The target is the mycobacterial lipoprotein LpqH.

Target sequence: MPPGTAQVTINDHALPETHAVKCVPMGSLTAVTTGDSAVGTNAFVSNESALTAKSVNISNLGGFTGSFADGLQGAAGVTLQGYTYTIRGRAEGFDTDNASLRAVGTFTIKVAC

Starting binder: MDSDSIAEMAEELLKIMKRFLKKFKENSSSSSSSGDDGDDEDDYATLLKKINRAFRRLVDKIAESS

Folding the sequences together gives this model.
Amino acid sequence: MPPGTAQVTINDHALPETHAVKCVPMGSLTAVTTGDSAVGTNAFVSNESALTAKSVNISNLGGFTGSFADGLQGAAGVTLQGYTYTIRGRAEGFDTDNASLRAVGTFTIKVAC
Amino acid sequence: MDSDSIAEMAEELLKIMKRFLKKFKENSSSSSSSGDDGDDEDDYATLLKKINRAFRRLVDKIAESS
């Protein structure tokens, strides 16, 4: 993937490629954002020892809004291949079409930093 | 802003986010009377929206400074 490119898949629905990408080191954490504050994702990835996801937040993508928080809700893993992170897991949230009911959403976030 | 302050701000944001999510989950599961009005979507959606805004504001601030 070209640097500054992201591909997000929510509940097996692949979303259009985006170039609205930021990857910012913050100590042992790296902050990753895709899209914008209304429609997008954000994540903290830790490299303190093993490469792990500490948080993932999904805003109105594929009709899903939700959150993974390490040790609290959901599950996620992170791999790095070259300059491309793959952040993959499950978040707890709600479906925009059925926002009165909670749902689990799967996500795969590929970000070329 | 130096790298120690940046790391501390990121850790603080992560901690605050998890604290609010934990408090929300505890209120929803342990007190059904407060959740009976069907406001769960608005409350959770508002919380996640605020978290996303704070996250992006931090990212933009640091990216601008570097």
């Amino acid at each position: 993937m070209p640097p500054g490119t992201a591909q997000v898949t929510i509940n097996d629905h692949a979303l259009p490629e985006t170039h609205a990408v930021k990857c910012v080191p913050m100590g042992s954490l790296t902050a990753v954002t895709t899209g914008d504050s209304a429609v997008g994702t954000n994540a903290f990835v830790s490299n303190e020892s093993a490469l792990t996801a500490k948080s993932v937040n999904i805003s109105n993508l594929g009709g899903f809004t939700g959150s993974f928080a390490d040790g609290l809700q959901g599950a996620a893993g992170v791999t790095l291949q070259g300059y491309t992170y793959t952040i993959r897991g499950r978040a707890e949230g709600f479906d925009t079409d059925n926002a009165s009911l909670r749902a689990v959403g799967t996500f795969t976030i590929k970000v070329a930093c | 802003m130096d790298s120690d302050s940046i790391a501390e701000m990121a850790e603080e944001l992560l901690k605050i986010m998890k604290r609010f999510l934990k408090k929300f989950k505890e209120n929803s599961s342990s007190s059904s009377s407060s959740g009976d009005d069907g406001d769960d979507e608005d409350d959770y959606a508002t919380l996640l929206k605020k978290i996303n805004r704070a996250f992006r504001r931090l990212v933009d601030k640091i990216a601008e400074s570097s």

Every structure and outcome here comes from a prediction model, and nothing was measured.

## Mutant 1: Tyr44 and Asn52

Q: The binder's Tyr44 hydrogen-bonds to the target's Gln73 and Glu92 backbone and rests on Gly93 and Phe94. Its Asn52 hydrogen-bonds to the target's Asn42, Ser59 and Ser37 backbone. What does Y44R+N52A do?

A: It ranks worse than the starting design, which remains our reference. Arg44 brings positive charge near the target's Arg102, and Ala52 only grazes the asparagine's former partners. Repulsion and lost hydrogen bonds could both contribute.

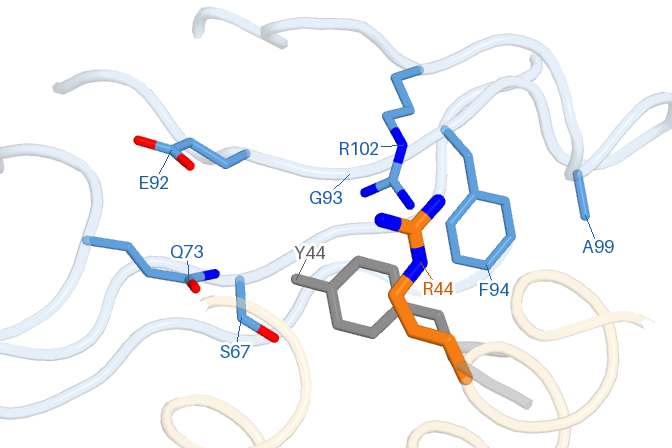
Y44R near the target's Gln73, Glu92, Phe94 and Arg102, with the old side chain gray, the new one orange and target residues blue. These views use one predicted model apiece and draw its polar contacts as dashes; only those that persist from model to model count as bonds in the text.

## Mutant 2: Lys22 and Ile62

Q: The binder's Lys22 lies against the target's Leu72, and its Ile62 against the target's Val24 and Met26. How does K22R+I62V fare?

A: The pair is predicted to be neutral and is not kept. Both new residues retain the old partners, as one might expect of swaps that preserve charge and hydrophobic character.

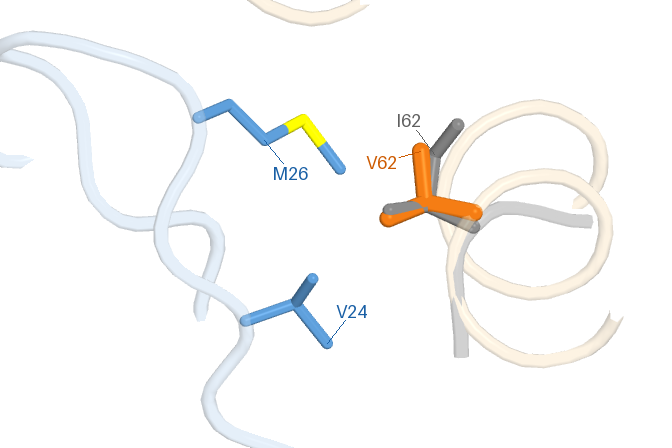
I62V beside the target's Val24 and Met26.

## Mutant 3: Leu58 and Val59

Q: On the binder's second helix, Leu58 touches the target's Met26, while Val59 touches the target's Lys22 and Thr33. What follows from enlarging both with L58F+V59I?

A: The ranking hardly moves, and the reference stays. Phe58 adds the target's Phe44, and Ile59 reaches Val24, Ala31, Asn42 and Phe44. However, the binder's Ala10, Glu11 and Leu13 lose contacts, so gains on one helix may be offset on the other.

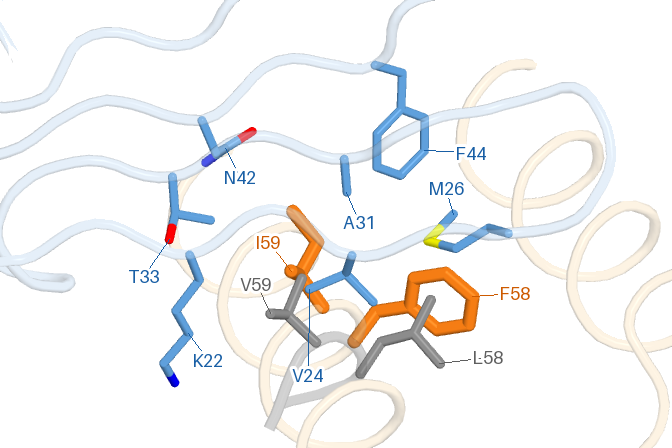
L58F+V59I among the target's Val24, Met26, Thr33 and Phe44.

## Mutant 4: Gly38

Q: Gly38, in the binder's loop between the helices, has no lasting contact with the target. Does G38E matter?

A: It gives a predicted loss and is dropped. Glu38 makes no lasting contact either, and the binder's Glu11 leaves the target's Leu29. The contacts offer little explanation, though the already acidic loop may favor glycine's flexibility.

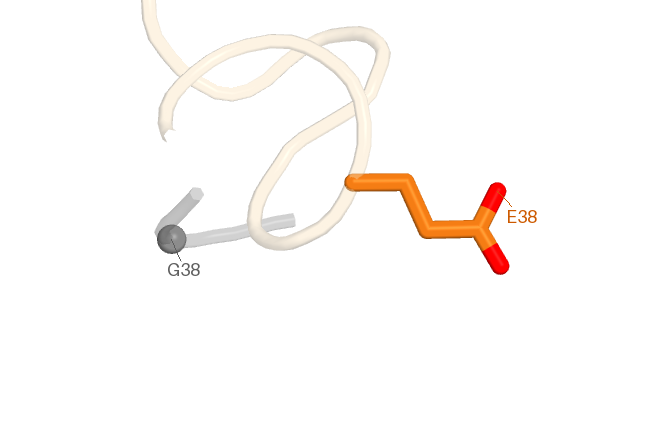
G38E, with the old binder laid onto the new pose and no target residue near enough to draw.

## Mutant 5: Leu48

Q: The binder's Leu48 sits on the target's Thr65 and Gly66. What happens with L48F?

A: This mutant ranks lower, so leucine stays. The ring extends to the target's Asn57, Ile58 and Ser67, but the binder's Tyr44 loses its hydrogen bond to Gln73 and its Lys25 slips off Leu72. The extra bulk probably displaces its neighbors.

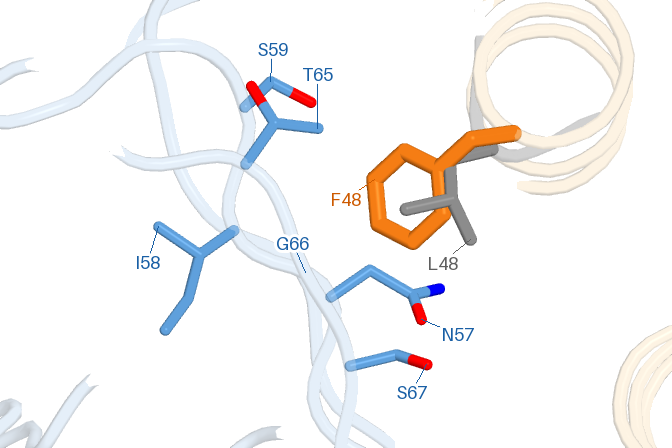
L48F against the target's Asn57, Ile58, Thr65, Gly66 and Ser67.

## Mutant 6: Leu14 and Asn52

Q: The binder's Leu14 meets the target's Phe44 and Lys54, and its Asn52 bonds with the target's Ser37, Asn42 and Ser59. How does L14H+N52E rank?

A: Far worse, and it is discarded. The model cannot place the binder reliably, so new contacts are unknown. Polar histidine in a hydrophobic spot could be responsible, as could a longer, charged residue replacing the amide.

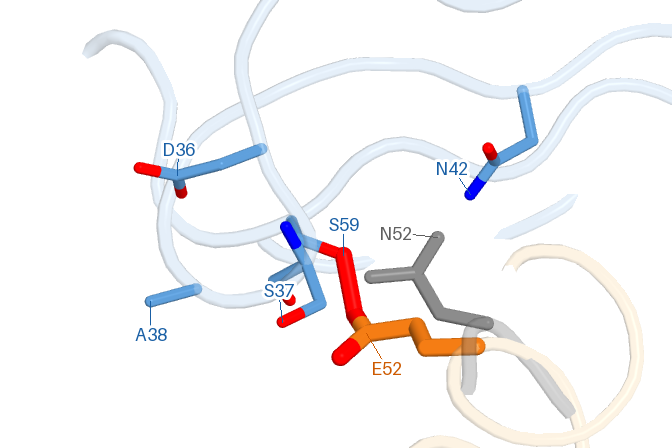
N52E near the target's Asp36, Ser37, Asn42 and Ser59.

## Mutant 7: Leu14

Q: What about L14K alone, replacing the binder leucine that lies on the target's Phe44 and Lys54?

A: Predicted binding is far weaker, and the reference stands. Again the binder's placement is uncertain. Lysine would put charge against an aromatic ring and beside another lysine, which suggests that this position needs a nonpolar side chain.

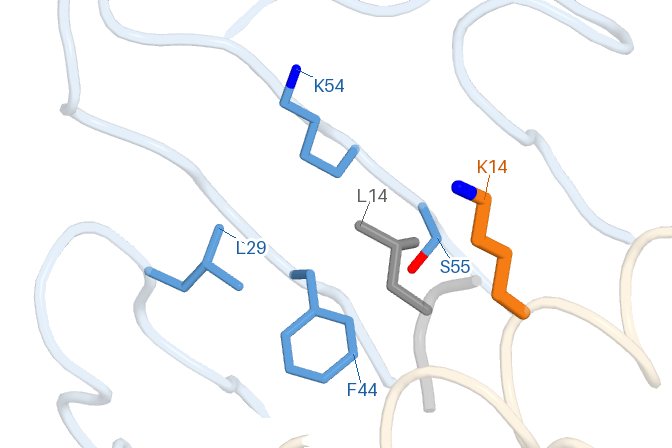
L14K near the target's Leu29, Phe44, Lys54 and Ser55.

## Mutant 8: Arg56

Q: The binder's Arg56 lies along the target's Thr33, Asp36 and Ser37, hydrogen-bonding to the backbone of Thr34, Gly35, Asp36 and Thr41. What is the effect of R56H?

A: The swap is predicted to be deleterious and is rejected. His56 touches only the target's Ser37. It likely lacks the reach and the spread of hydrogen-bond donors that let arginine engage this backbone.

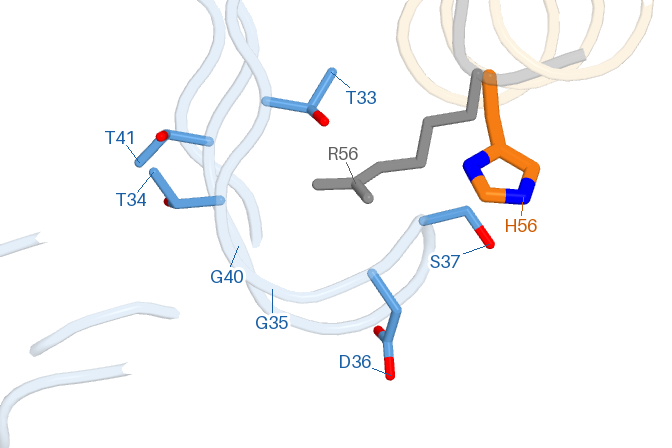
R56H beside the target's Thr33 to Ser37 and Thr41.

## Mutant 9: Lys22 and Phe24

Q: On the binder's first helix, Lys22 touches the target's Leu72 and Phe24 touches the target's Arg102. Where does K22Y+F24M land?

A: It ranks far lower, leaving the reference in place. Tyr22 still meets Leu72, whereas Met24 has no stable partner on the target. Losing an aromatic ring beside arginine may hurt, but the two swaps cannot be separated.

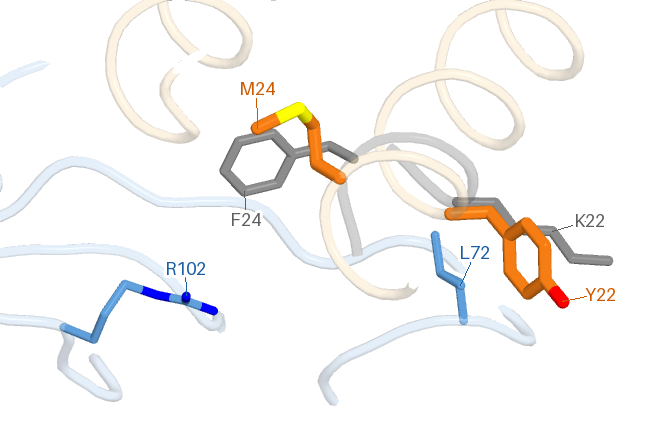
K22Y+F24M with the target's Leu72 and Arg102.

## Mutant 10: Ser3 and Ser66

Q: Ser3 and Ser66, at opposite ends of the binder, have no persistent target contacts. What comes of S3R+S66Q?

A: The mutant ranks better and becomes the reference. Neither new residue holds on to the target, and the binder's Asn52 and Val59 lose contact with Ser59 and Thr33, respectively. The contacts do not account for the gain.

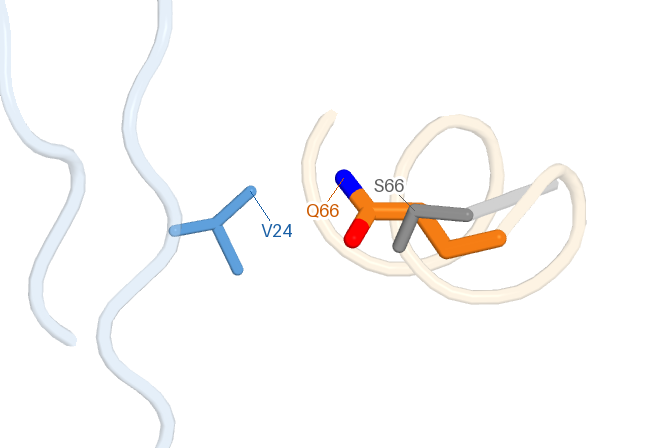
S66Q near the target's Val24.

## Mutant 11: Lys49 and Phe55

Q: The binder's Lys49 has no regular partner on the target, while its Phe55 covers the target's Ala31, Thr33, Asn42, Ala43 and Phe44. What does K49T+F55L bring?

A: A predicted loss, so neither swap is kept. Thr49 just brushes the target's Phe94, and Leu55 retains only Phe44. The binder's Ala10 and Leu13 also leave Phe44, suggesting that the smaller residue at 55 changes how the helices sit.

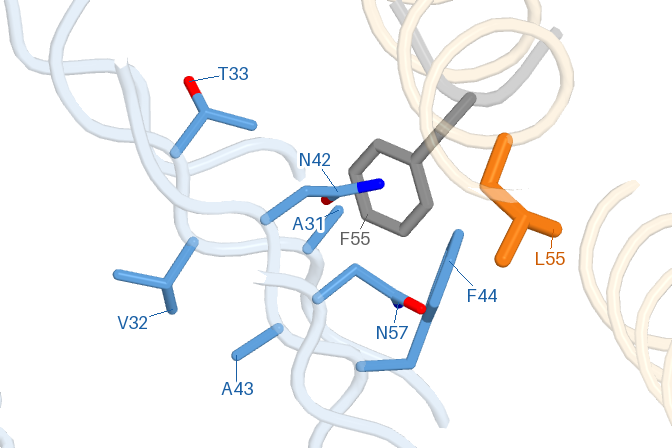
F55L over the target's Ala31, Thr33, Asn42, Ala43 and Phe44.

## Mutant 12: Ile62

Q: The binder's Ile62 rests on the target's Val24 and Met26. How does I62V do without K22R?

A: It is predicted to be beneficial and joins the reference. Val62 keeps the same partners, so any advantage in fit is too subtle for the contacts to show. The earlier neutral result involved both a second swap and a different reference.

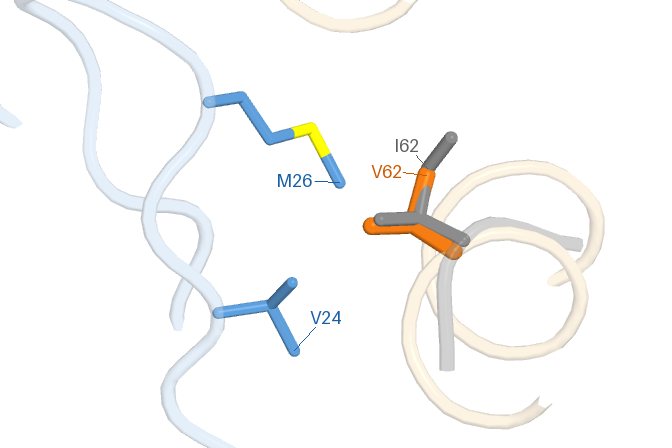
I62V against the target's Val24 and Met26.

## Mutant 13: Phe55

Q: The binder's Phe55 spans the target's Ala31, Thr33 and Asn42 to Phe44. What does F55L do by itself?

A: It ranks far worse and is set aside. Leu55 reaches only the target's Phe44, and the binder's Ala10 and Leu13 again lose their contacts. This time the loss belongs to one swap: leucine is hydrophobic but apparently cannot cover the ring's footprint.

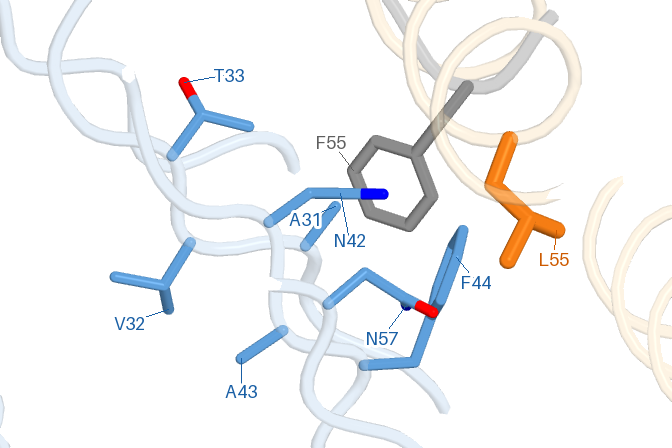
F55L beside the target's Ala31, Thr33, Asn42 and Phe44.

## Mutant 14: Lys25 and Ser29

Q: The binder's Lys25 touches the target's Leu72 and Gln73 and forms a salt bridge with Glu92. The binder's Ser29 has no enduring target contact. What is predicted for K25I+S29A?

A: Predicted binding is stronger, and this becomes the reference. Ile25 keeps Leu72 and Gln73 without the salt bridge, while Ala29 stays clear of the target. The binder's Leu14 gains Leu29, and its Lys18 gains Leu72. Nonpolar packing at 25 may outweigh the ion pair, or alanine may steady the helix.

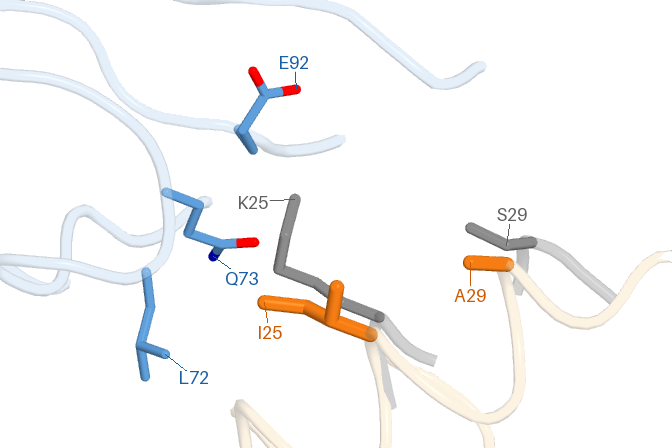
K25I+S29A with the target's Leu72, Gln73 and Glu92.

## Mutant 15: Phe55

Q: In this reference, the binder's Phe55 still covers the target's Ala31, Thr33 and Asn42 to Phe44. How does F55L fare here?

A: It brings a large predicted loss and is not adopted. Leu55 once more holds only Phe44. New contacts from the binder's Lys18 to Ala69, and from its Leu48 and Lys49 to Phe94, do not appear to compensate.

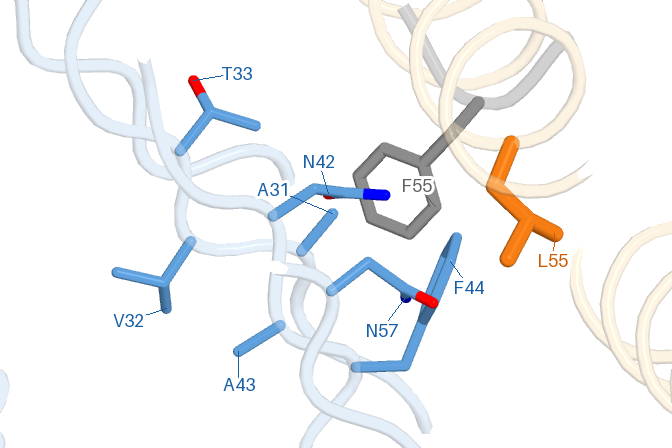
F55L facing the target's Ala31, Thr33, Ala43 and Phe44.

## Mutant 16: Phe55

Q: What if F55S puts a small polar residue on that same target patch, around Ala31 and Phe44?

A: The mutant ranks far lower, and phenylalanine stays. Ser55 scarcely reaches the target's Asn42, Phe44 and Asn57, while the binder's Leu14, Met17 and Lys18 lose contacts. As with leucine, the patch is probably left underfilled.

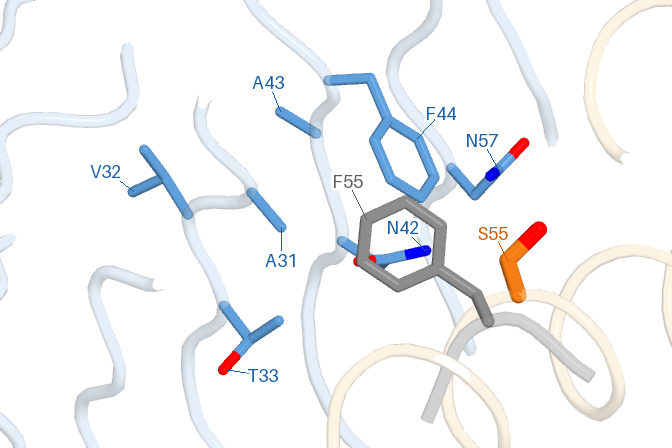
F55S near the target's Asn42, Phe44 and Asn57.

## Mutant 17: Asp42

Q: Asp42, in the binder's loop, makes no sustained contact with the target. What does D42L change?

A: The swap is predicted to be neutral and is not retained. Leu42 finds no target partner, although the binder's Met17 leaves Phe44. A hydrophobic side chain presumably adds little with nothing to lie against.

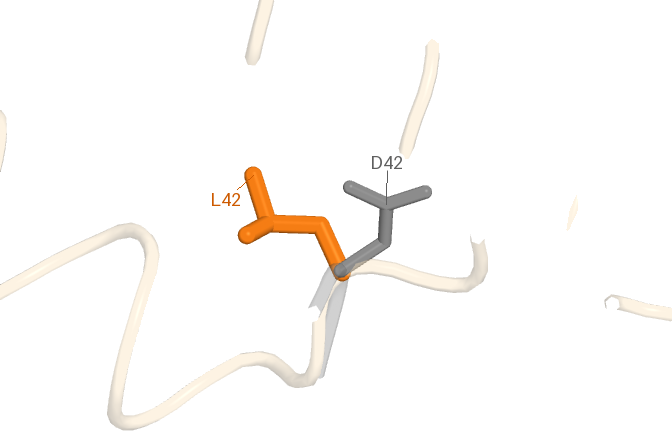
D42L, with no target residue close enough to draw.

## Mutant 18: Phe55 and Val59

Q: The binder's Phe55 covers the target patch around Ala31 and Phe44, and one turn away its Val59 sits by the target's Lys22 and Thr33. What results from F55L+V59I?

A: Predicted binding is much weaker, so the reference holds. Leu55 keeps only Phe44, while Ile59 spreads over the target's Val24, Met26, Ala31, Thr33 and Phe44. The binder's Ala10 and Leu13 lose contacts, and its Glu11 nears the like-charged target Glu48. A larger neighbor seems unable to replace the ring.

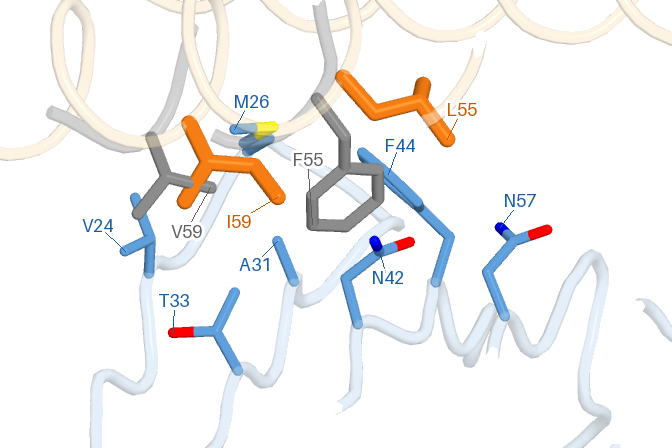
F55L+V59I among the target's Val24, Met26, Ala31, Thr33 and Phe44.

## Mutant 19: Arg57

Q: Arg57, on the binder's second helix, has no consistent target contact. What does reversing its charge with R57D do?

A: It ranks about level with the reference, which is kept. Asp57 also stays clear of the target, which probably explains why its charge matters so little.

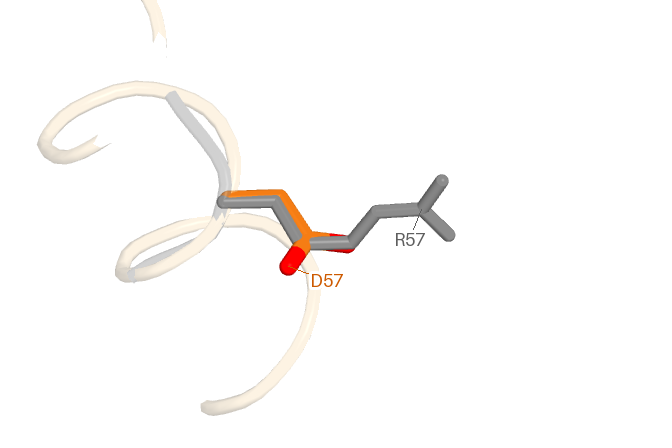
R57D, with no target residue within drawing range.

## The final design and what the target wants

The best design is mutant 14, carrying S3R+K25I+S29A+I62V+S66Q. It ranks far better than the start, and its interface is predicted with confidence.

Final binder: MDRDSIAEMAEELLKIMKRFLKKFIENSASSSSSGDDGDDEDDYATLLKKINRAFRRLVDKVAESQ

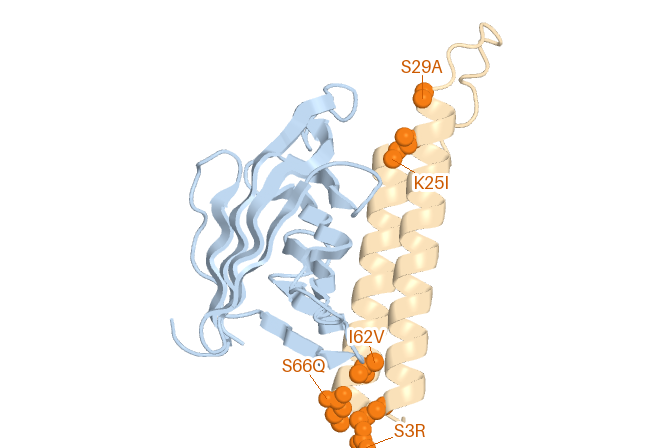
The final complex, with the target pale blue, the binder pale orange and side chains that differ from the start as orange spheres.

The predictions favor a hydrophobic center with polar anchors alongside. The clearest needs are a broad aromatic ring at binder position 55, covering the target's Ala31, Thr33 and Asn42 to Phe44, and a nonpolar residue such as leucine at 14, against the target's Leu29, Phe44 and Lys54. Arginine at 56 is favored for bonding to the target backbone around Gly35. The binder's Tyr44 and Asn52 also supply hydrogen bonds and look worth keeping, though each was changed only alongside another swap.

Around these, the predictions prefer moderate hydrophobic side chains: leucine at 48 on the target's Gly66 and Ser67, valine at 62 on its Val24 and Met26, and, less certainly, isoleucine at 25 on its Leu72. They disfavor shrinking position 55, charging 14, replacing Arg56 with histidine or enlarging 48 to phenylalanine, and they hint against positive charge near the target's Arg102. Extra contacts alone do not ensure a predicted gain, and binder positions away from the target can move the ranking either way.